User: The target is an Activator of Hsp90 ATPase homologue 1/2-like C-terminal domain-containing protein from Micrococcales: MTTNETRDITITRILNAPVQTLWNLWTDPAAVTQWWGPEDYTSPSARIDLREGGAYLFAMQAPAEQGGLVSYTGGSYAKIAPMERLEFTQNLTDAEGVLLPEEALPEGFSQNVYTIVEFRDVNGLTELTITEKGWTRSLMSVFSYAGMHQSLDKVAALLDQVRAA

The starting minibinder, 66 residues long, is: VNEFFRLFRRTNARYLARRFRDRDRDRDDILEFFAEVFKDVDDDSEDFRDERRDFLEEALELFDEE

Predicted structure:
Amino acid sequence: MTTNETRDITITRILNAPVQTLWNLWTDPAAVTQWWGPEDYTSPSARIDLREGGAYLFAMQAPAEQGGLVSYTGGSYAKIAPMERLEFTQNLTDAEGVLLPEEALPEGFSQNVYTIVEFRDVNGLTELTITEKGWTRSLMSVFSYAGMHQSLDKVAALLDQVRAA
Amino acid sequence: VNEFFRLFRRTNARYLARRFRDRDRDRDDILEFFAEVFKDVDDDSEDFRDERRDFLEEALELFDEE
Repeated sequence: MTTNETRDITITRILNAPVQTLWNLWTDPAAVTQWWGPEDYTSPSARIDLREGGAYLFAMQAPAEQGGLVSYTGGSYAKIAPMERLEFTQNLTDAEGVLLPEEALPEGFSQNVYTIVEFRDVNGLTELTITEKGWTRSLMSVFSYAGMHQSLDKVAALLDQVRAA
Repeated sequence: VNEFFRLFRRTNARYLARRFRDRDRDRDDILEFFAEVFKDVDDDSEDFRDERRDFLEEALELFDEE
């Protein structure tokens, strides 16, 4: 078996909403705070400068019963194709968006992960594809994959609530 | 000490346990999922093996508790 130093992580979901709705969930800071983070986490803040080269900074907070640690993900947009595609870097940062130094990262955590989010219309619904490129083949890549599924479950739940109303 | 890693591991273990219980699956299904998830990870260090074991044990413990 040939091994790679890195791997790409890809998730595809069909979500029960038009592309405009999914686009807003990724590009409106108020919307991001409704779903960012794994299942039991909350998102206390999000900032987005939606332009090529613009910065973003999303916070997630662990449950209070687990100490309430706030963690930040930030980076910059490389490509913005409205309602079709976002490309951006992902990094673990401090509250000001400064990348954490290597000694502060979990073992196997990858900085500067290049992320591609694609929005495709499928009969009035959205096929959402998220690709994260450059993860080391590590336990953290497994946790990132599972974490993305958990965040998308929150997105799906939000969309089901809206449609049911 | 990496608090982010430990908290993230705990959240993922809890999610896995709930997902399998909600789908009326058993412990053998969790073990198979674990084996599939880790089959391509290229890290054979003692620390990695310890972390993998701790994750599996936590997920199975949470599954048995619910």

What is the site like?

Advisor: It combines a helical stretch around target Leu139 to Asp153, strand residues such as Met60 and Leu92, and loops carrying Glu39, Gln66 and Pro106. Every structure and binding outcome here is computed, not measured.

User: What do R9I in binder helix 1 and L31E in helix 2 do together?

Advisor: The variant is predicted to bind worse. Neither it nor the starting design docks convincingly, so contacts offer no explanation.

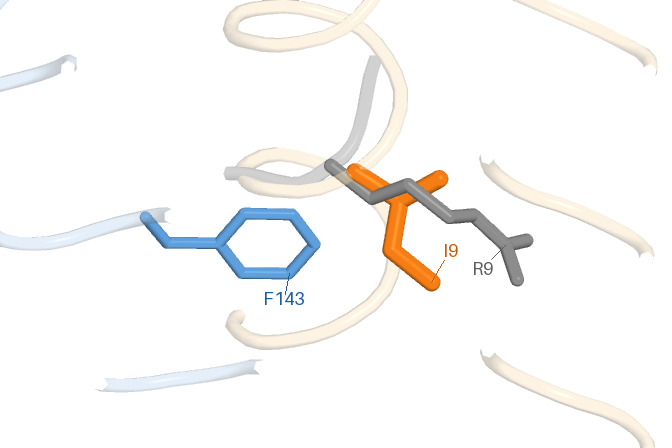
R9I near target Phe143, with the old side chain gray, the new one orange and target residues blue. Throughout, dashed lines are the polar contacts of just the one model drawn; the discussion ignores those that don't recur across predictions.

User: And E3D, in helix 1?

Advisor: Predicted affinity decreases. The acidic side chain gets shorter, but without a reliable pose the cause is unclear.

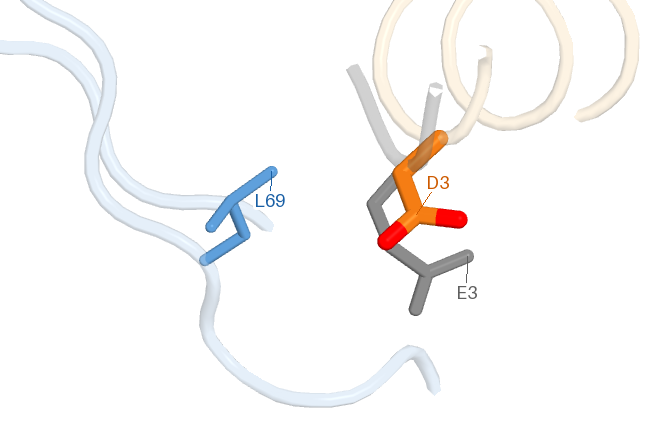
E3D beside target Leu69.

User: What about N12W in helix 1, with D42Q in a loop?

Advisor: The pair is expected to hurt. It adds bulk and removes a charge, and placement remains too uncertain to blame either.

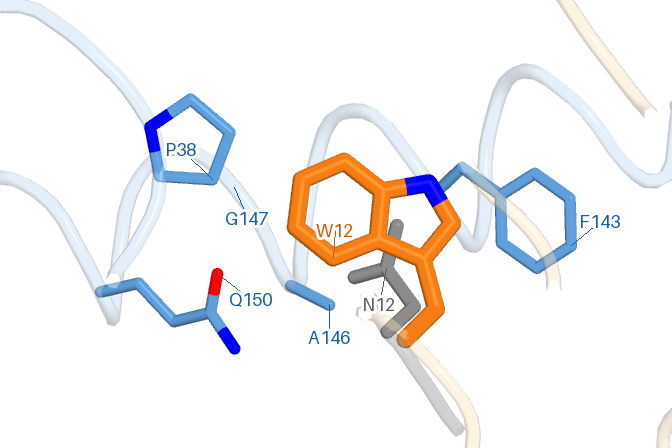
N12W near target Pro38, Phe143, Ala146 and Gln150.

User: How do F4R and R18E, both in helix 1, fare?

Advisor: They give a predicted loss, again with no dependable pose to interpret. The starting design remains the parent sequence.

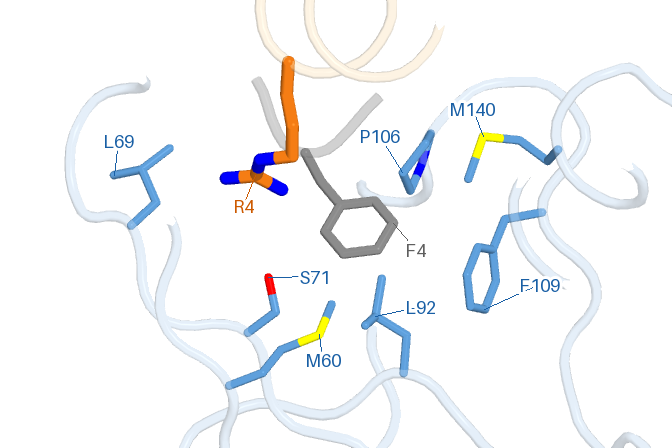
F4R among target Met60, Leu69, Leu92 and Pro106.

User: And F4Y?

Advisor: It is predicted to bind better, and a credible pose appears. Binder Tyr4 nestles among target Leu69, Leu92, Leu100 and Pro106. An aromatic ring suits these nonpolar neighbors, though the contacts don't show why the added hydroxyl matters. This becomes the parent sequence.

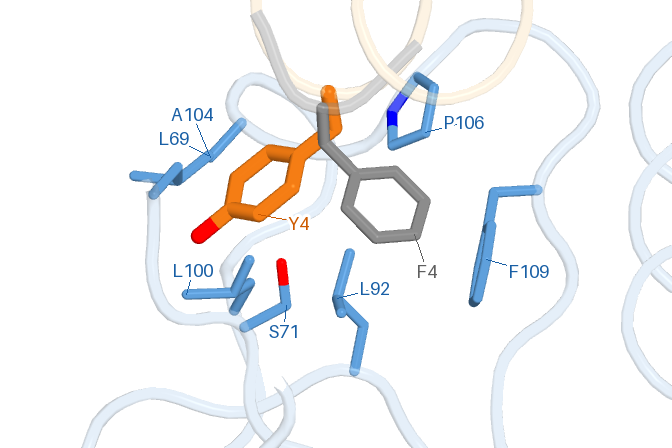
F4Y with target Leu69, Ser71, Leu92, Leu100 and Pro106.

User: What happens with L7V and N12T in helix 1?

Advisor: Predicted affinity increases, and both are kept. Binder Val7 retains target Leu69 but gives up leucine's contacts with Ala62 and Gln66. Binder Thr12 stays against target Phe143 without asparagine's hydrogen bond to Gln150. Binder Tyr4 gains target Ser71, while binder Arg19 loses its salt bridge to target Asp153. Compact side chains may let the helix seat better, but neither mutation can be credited alone.

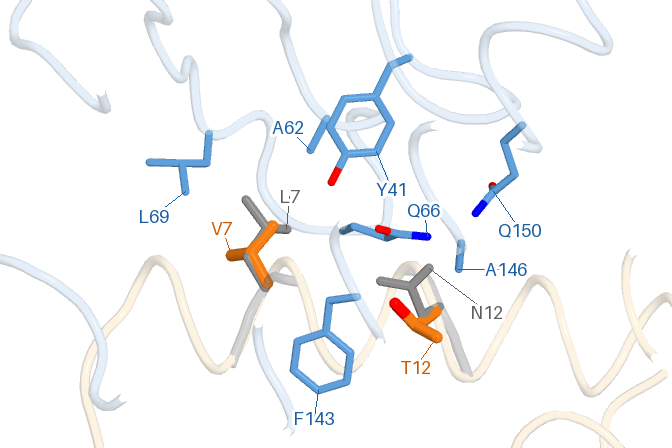
L7V and N12T near target Ala62, Gln66, Leu69, Phe143 and Gln150.

User: What does R9I do by itself?

Advisor: It brings a large predicted loss, and the pose becomes unreliable. Binder Arg9 lies against target Phe143 in the parent sequence. Its long, flexible, charged side chain may suit that ring better than branched isoleucine does.

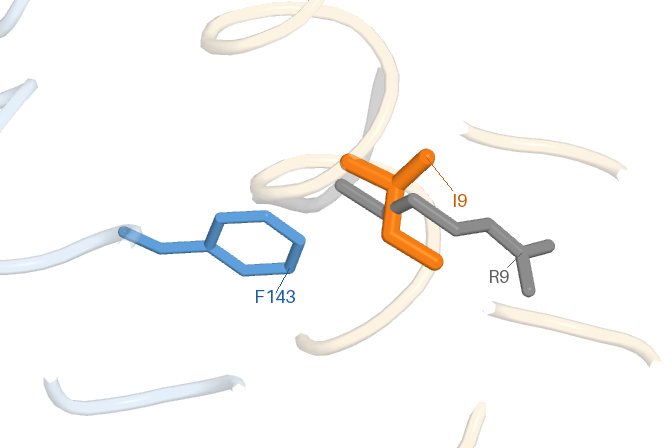
R9I beside target Phe143.

User: And N2L, in the binder's opening loop?

Advisor: This variant is predicted to bind far worse, with no trustworthy placement. Binder Asn2 touches target Pro106 and hydrogen-bonds to the backbone of Ala104. Leucine's side chain cannot make that bond, which plausibly anchors this end.

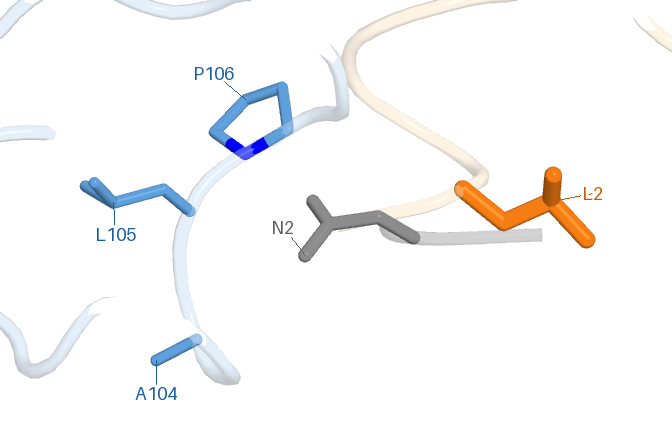
N2L near target Ala104, Leu105 and Pro106.

User: How about L16Y in helix 1 and D43E in a loop?

Advisor: Together they are expected to help, and both enter the parent sequence. Binder Tyr16 reaches target Ala146, where leucine has no lasting contact; position 43 has none before or after. Binder Tyr15 also gains Ala146, and binder Asp40 forms a salt bridge with target Arg7, although binder Phe38 leaves target Val142. Better coverage of the target helix is a possible reason, but the mutations aren't separated.

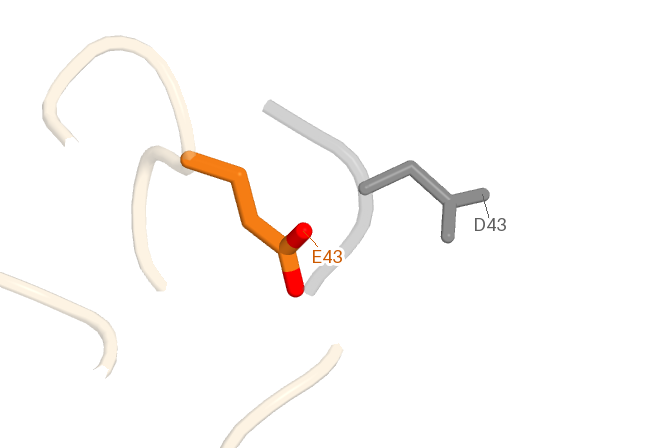
D43E, with the old binder laid onto the new pose and no target residue close enough to draw.

User: What if F5A, in helix 1, accompanies R9I?

Advisor: Predicted affinity decreases sharply. Binder Phe5 spans target Pro106, Leu139, Met140 and Phe143, whereas alanine reaches only Pro106. Binder Ile9 still meets Phe143, but binder Phe8 loses target Met140 and binder Phe55 loses target Leu139. New salt bridges elsewhere apparently cannot offset the thinner hydrophobic packing, and R9I may contribute too.

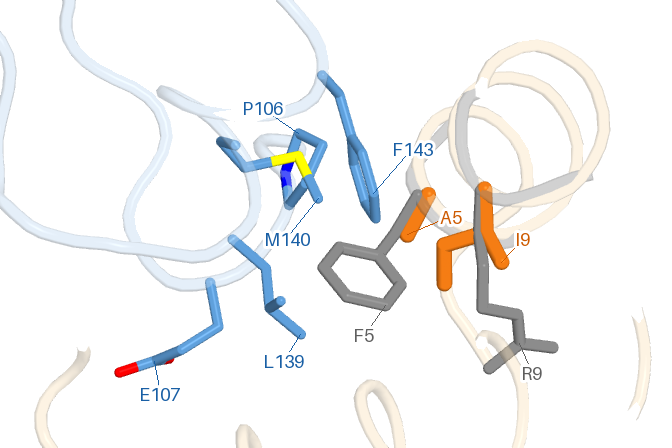
F5A and R9I near target Pro106, Leu139, Met140 and Phe143.

User: And T12G with R18K?

Advisor: They are expected to hurt greatly, and the binder no longer docks convincingly. In the parent sequence, binder Thr12 touches target Phe143, and binder Arg18 forms salt bridges with target Glu39 and Asp40. Lysine keeps the charge, while glycine removes a side chain and tends to destabilize helices, so T12G is the likelier, unproven, cause.

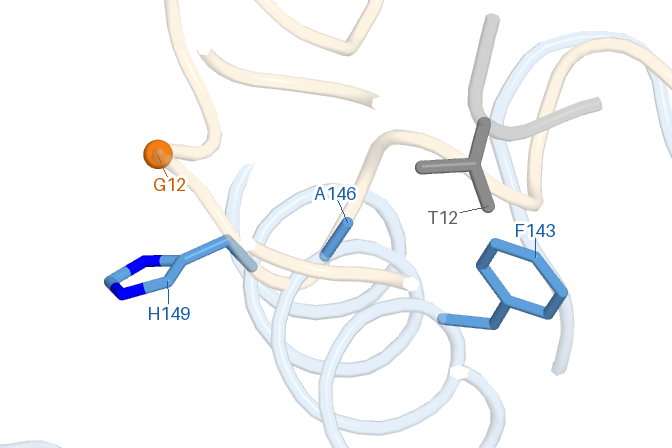
T12G near target Phe143, Ala146 and His149, with the variant laid onto the earlier design's pose.

User: What about T11V in helix 1 and K39L in helix 2?

Advisor: The result is a large predicted loss. Binder Val11 keeps threonine's contacts with target Pro38 and Tyr41 but lacks its hydrogen bonds to Tyr41 and Gln66, gaining a backbone one to Gln150. Binder Arg18 also loses target Asp40. Binder position 39 has no lasting target contact either way, which suggests the missing hydroxyl matters, though K39L could affect the fold.

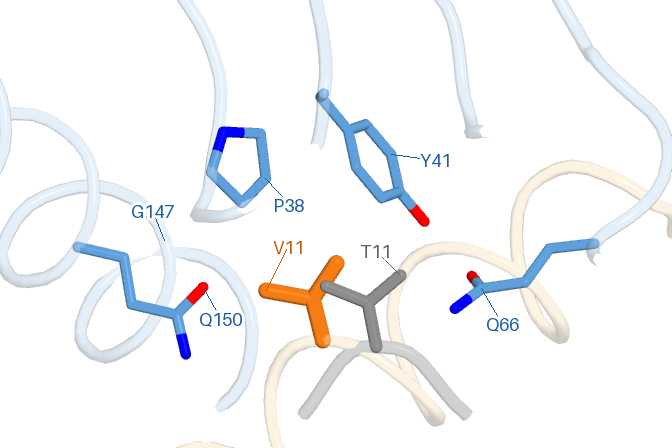
T11V among target Pro38, Tyr41, Gln66 and Gln150.

User: How does Y15H in helix 1 do with D40L in helix 2?

Advisor: That variant is predicted to bind worse. Binder His15 keeps target Gln150 and hydrogen-bonds to Glu39, but loses tyrosine's contact with Ala146. Binder Leu40 trades aspartate's salt bridge with target Arg7 and backbone hydrogen bond to Arg137 for a backbone bond to Arg7. Either the smaller ring or the lost charge could be responsible.

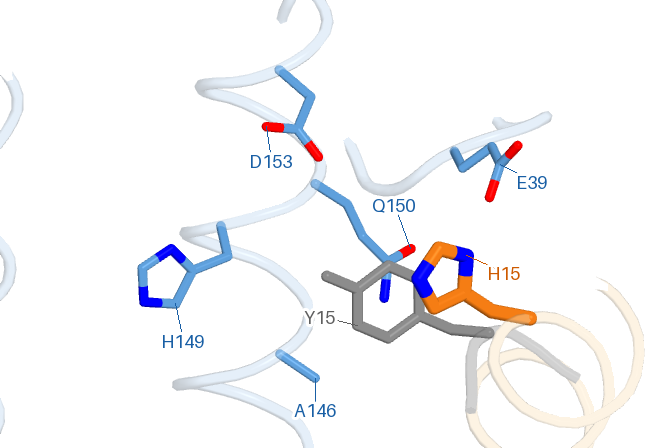
Y15H near target Glu39, Ala146 and Gln150.

User: And R10H in helix 1 with E51N in helix 3?

Advisor: They yield a predicted gain and are carried forward. Binder His10 keeps arginine's contact with target Gln66 and adds a hydrogen bond to it. Binder Glu51 only grazes target Leu139, whereas neutral Asn51 hydrogen-bonds to Glu107, which a glutamate would tend to repel. Binder Arg14 also gains a salt bridge to target Asp40 and a bond to the Glu39 backbone. These polar pairings may share the credit.

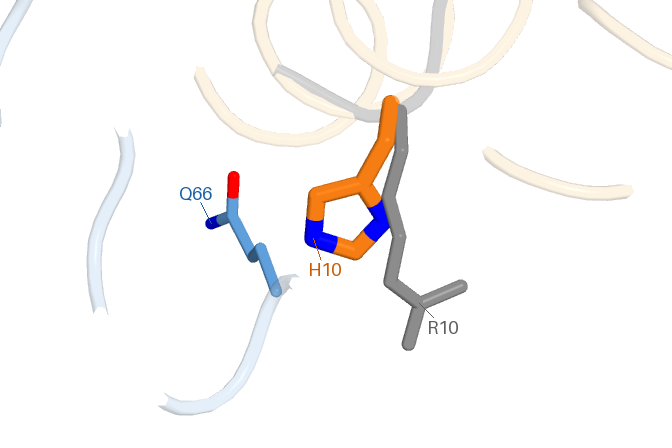
R10H beside target Gln66.

User: What does R18E do alone?

Advisor: Predicted affinity is essentially unchanged, and the parent sequence keeps Arg18. Its salt bridges to target Glu39 and Asp40 give way to a like charge near Glu39, and binder Arg14 loses its links to that loop too. The contacts don't explain the tolerance; perhaps these bridges contribute little.

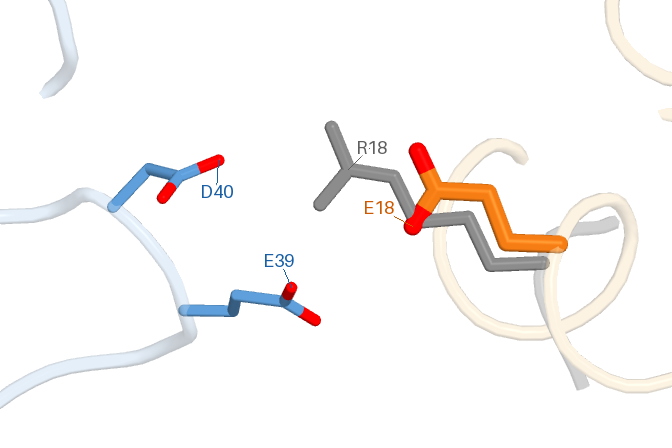
R18E near target Glu39 and Asp40.

User: What about F5A with the loop mutation V41D?

Advisor: The combination is expected to hurt. Binder Ala5 again retains only target Pro106. Binder Asp41 exchanges valine's contact with target Ser138 for a salt bridge to Arg7, while binder Phe8 loses target Met140 and binder Val37 loses target Val142. Both F5A variants suggest the ring matters, though neither isolates it.

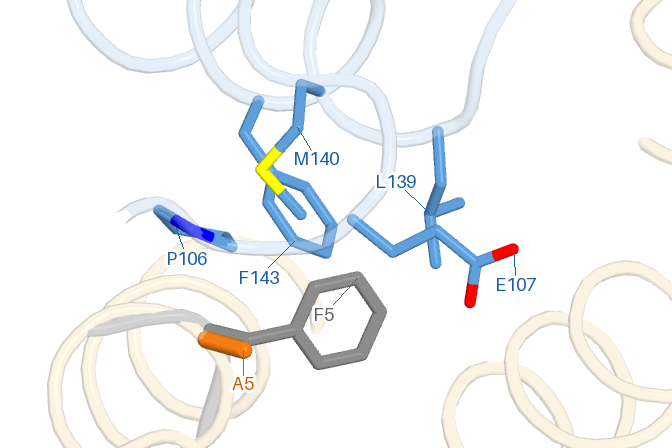
F5A near target Pro106, Leu139, Met140 and Phe143.

User: And V41L?

Advisor: Predicted affinity increases, and the mutation is kept. Where binder Val41 touches only target Ser138, leucine also reaches Arg137, Leu139 and Val142. Its longer nonpolar side chain seems to cover this patch well enough to outweigh binder Phe38 and Phe48 losing target Leu139.

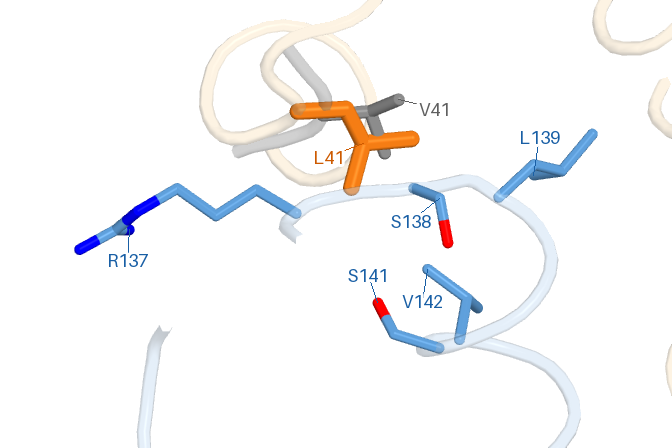
V41L against target Arg137, Ser138, Leu139 and Val142.

User: Which design is best overall?

Advisor: The one combining F4Y, L7V, R10H, N12T, L16Y, V41L, D43E and E51N. It has a confidently modelled interface and is predicted to bind far better than the start.

Its sequence is: VNEYFRVFRHTTARYYARRFRDRDRDRDDILEFFAEVFKDLDEDSEDFRDNRRDFLEEALELFDEE

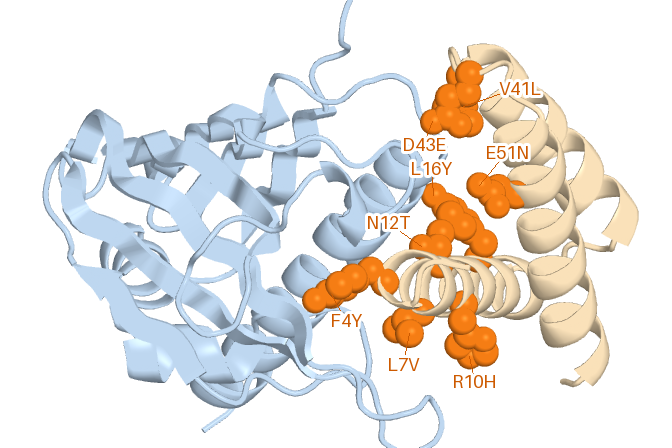
The whole final complex, with the target pale blue, the binder pale orange and side chains that differ from the start as orange spheres.

User: What does this target want from a binder?

Advisor: The predictions favor an aromatic face on binder helix 1: Tyr4 against target Leu69, Leu92, Leu100 and Pro106, Phe5 and Phe8 around target Phe143, and Tyr15 and Tyr16 over target Ala146. They also favor binder Arg9 beside Phe143, compact Val7 and Thr12, and a larger aliphatic residue, Leu41, by target Leu139 and Val142.

Around that core, they favor hydrogen bonds from binder Asn2, His10, Thr11 and Asn51 to the target's Ala104 backbone, Gln66, Tyr41 and Glu107 respectively, plus an acidic binder position 40 facing target Arg7 and Arg137. The salt bridges of binder Arg18 appear dispensable.

The clearest things to avoid in the binder are leucine at 2 and isoleucine at 9. Alanine at 5, valine at 11, glycine at 12, histidine at 15 and leucine at 40 also accompany predicted losses, though only in combination with other mutations.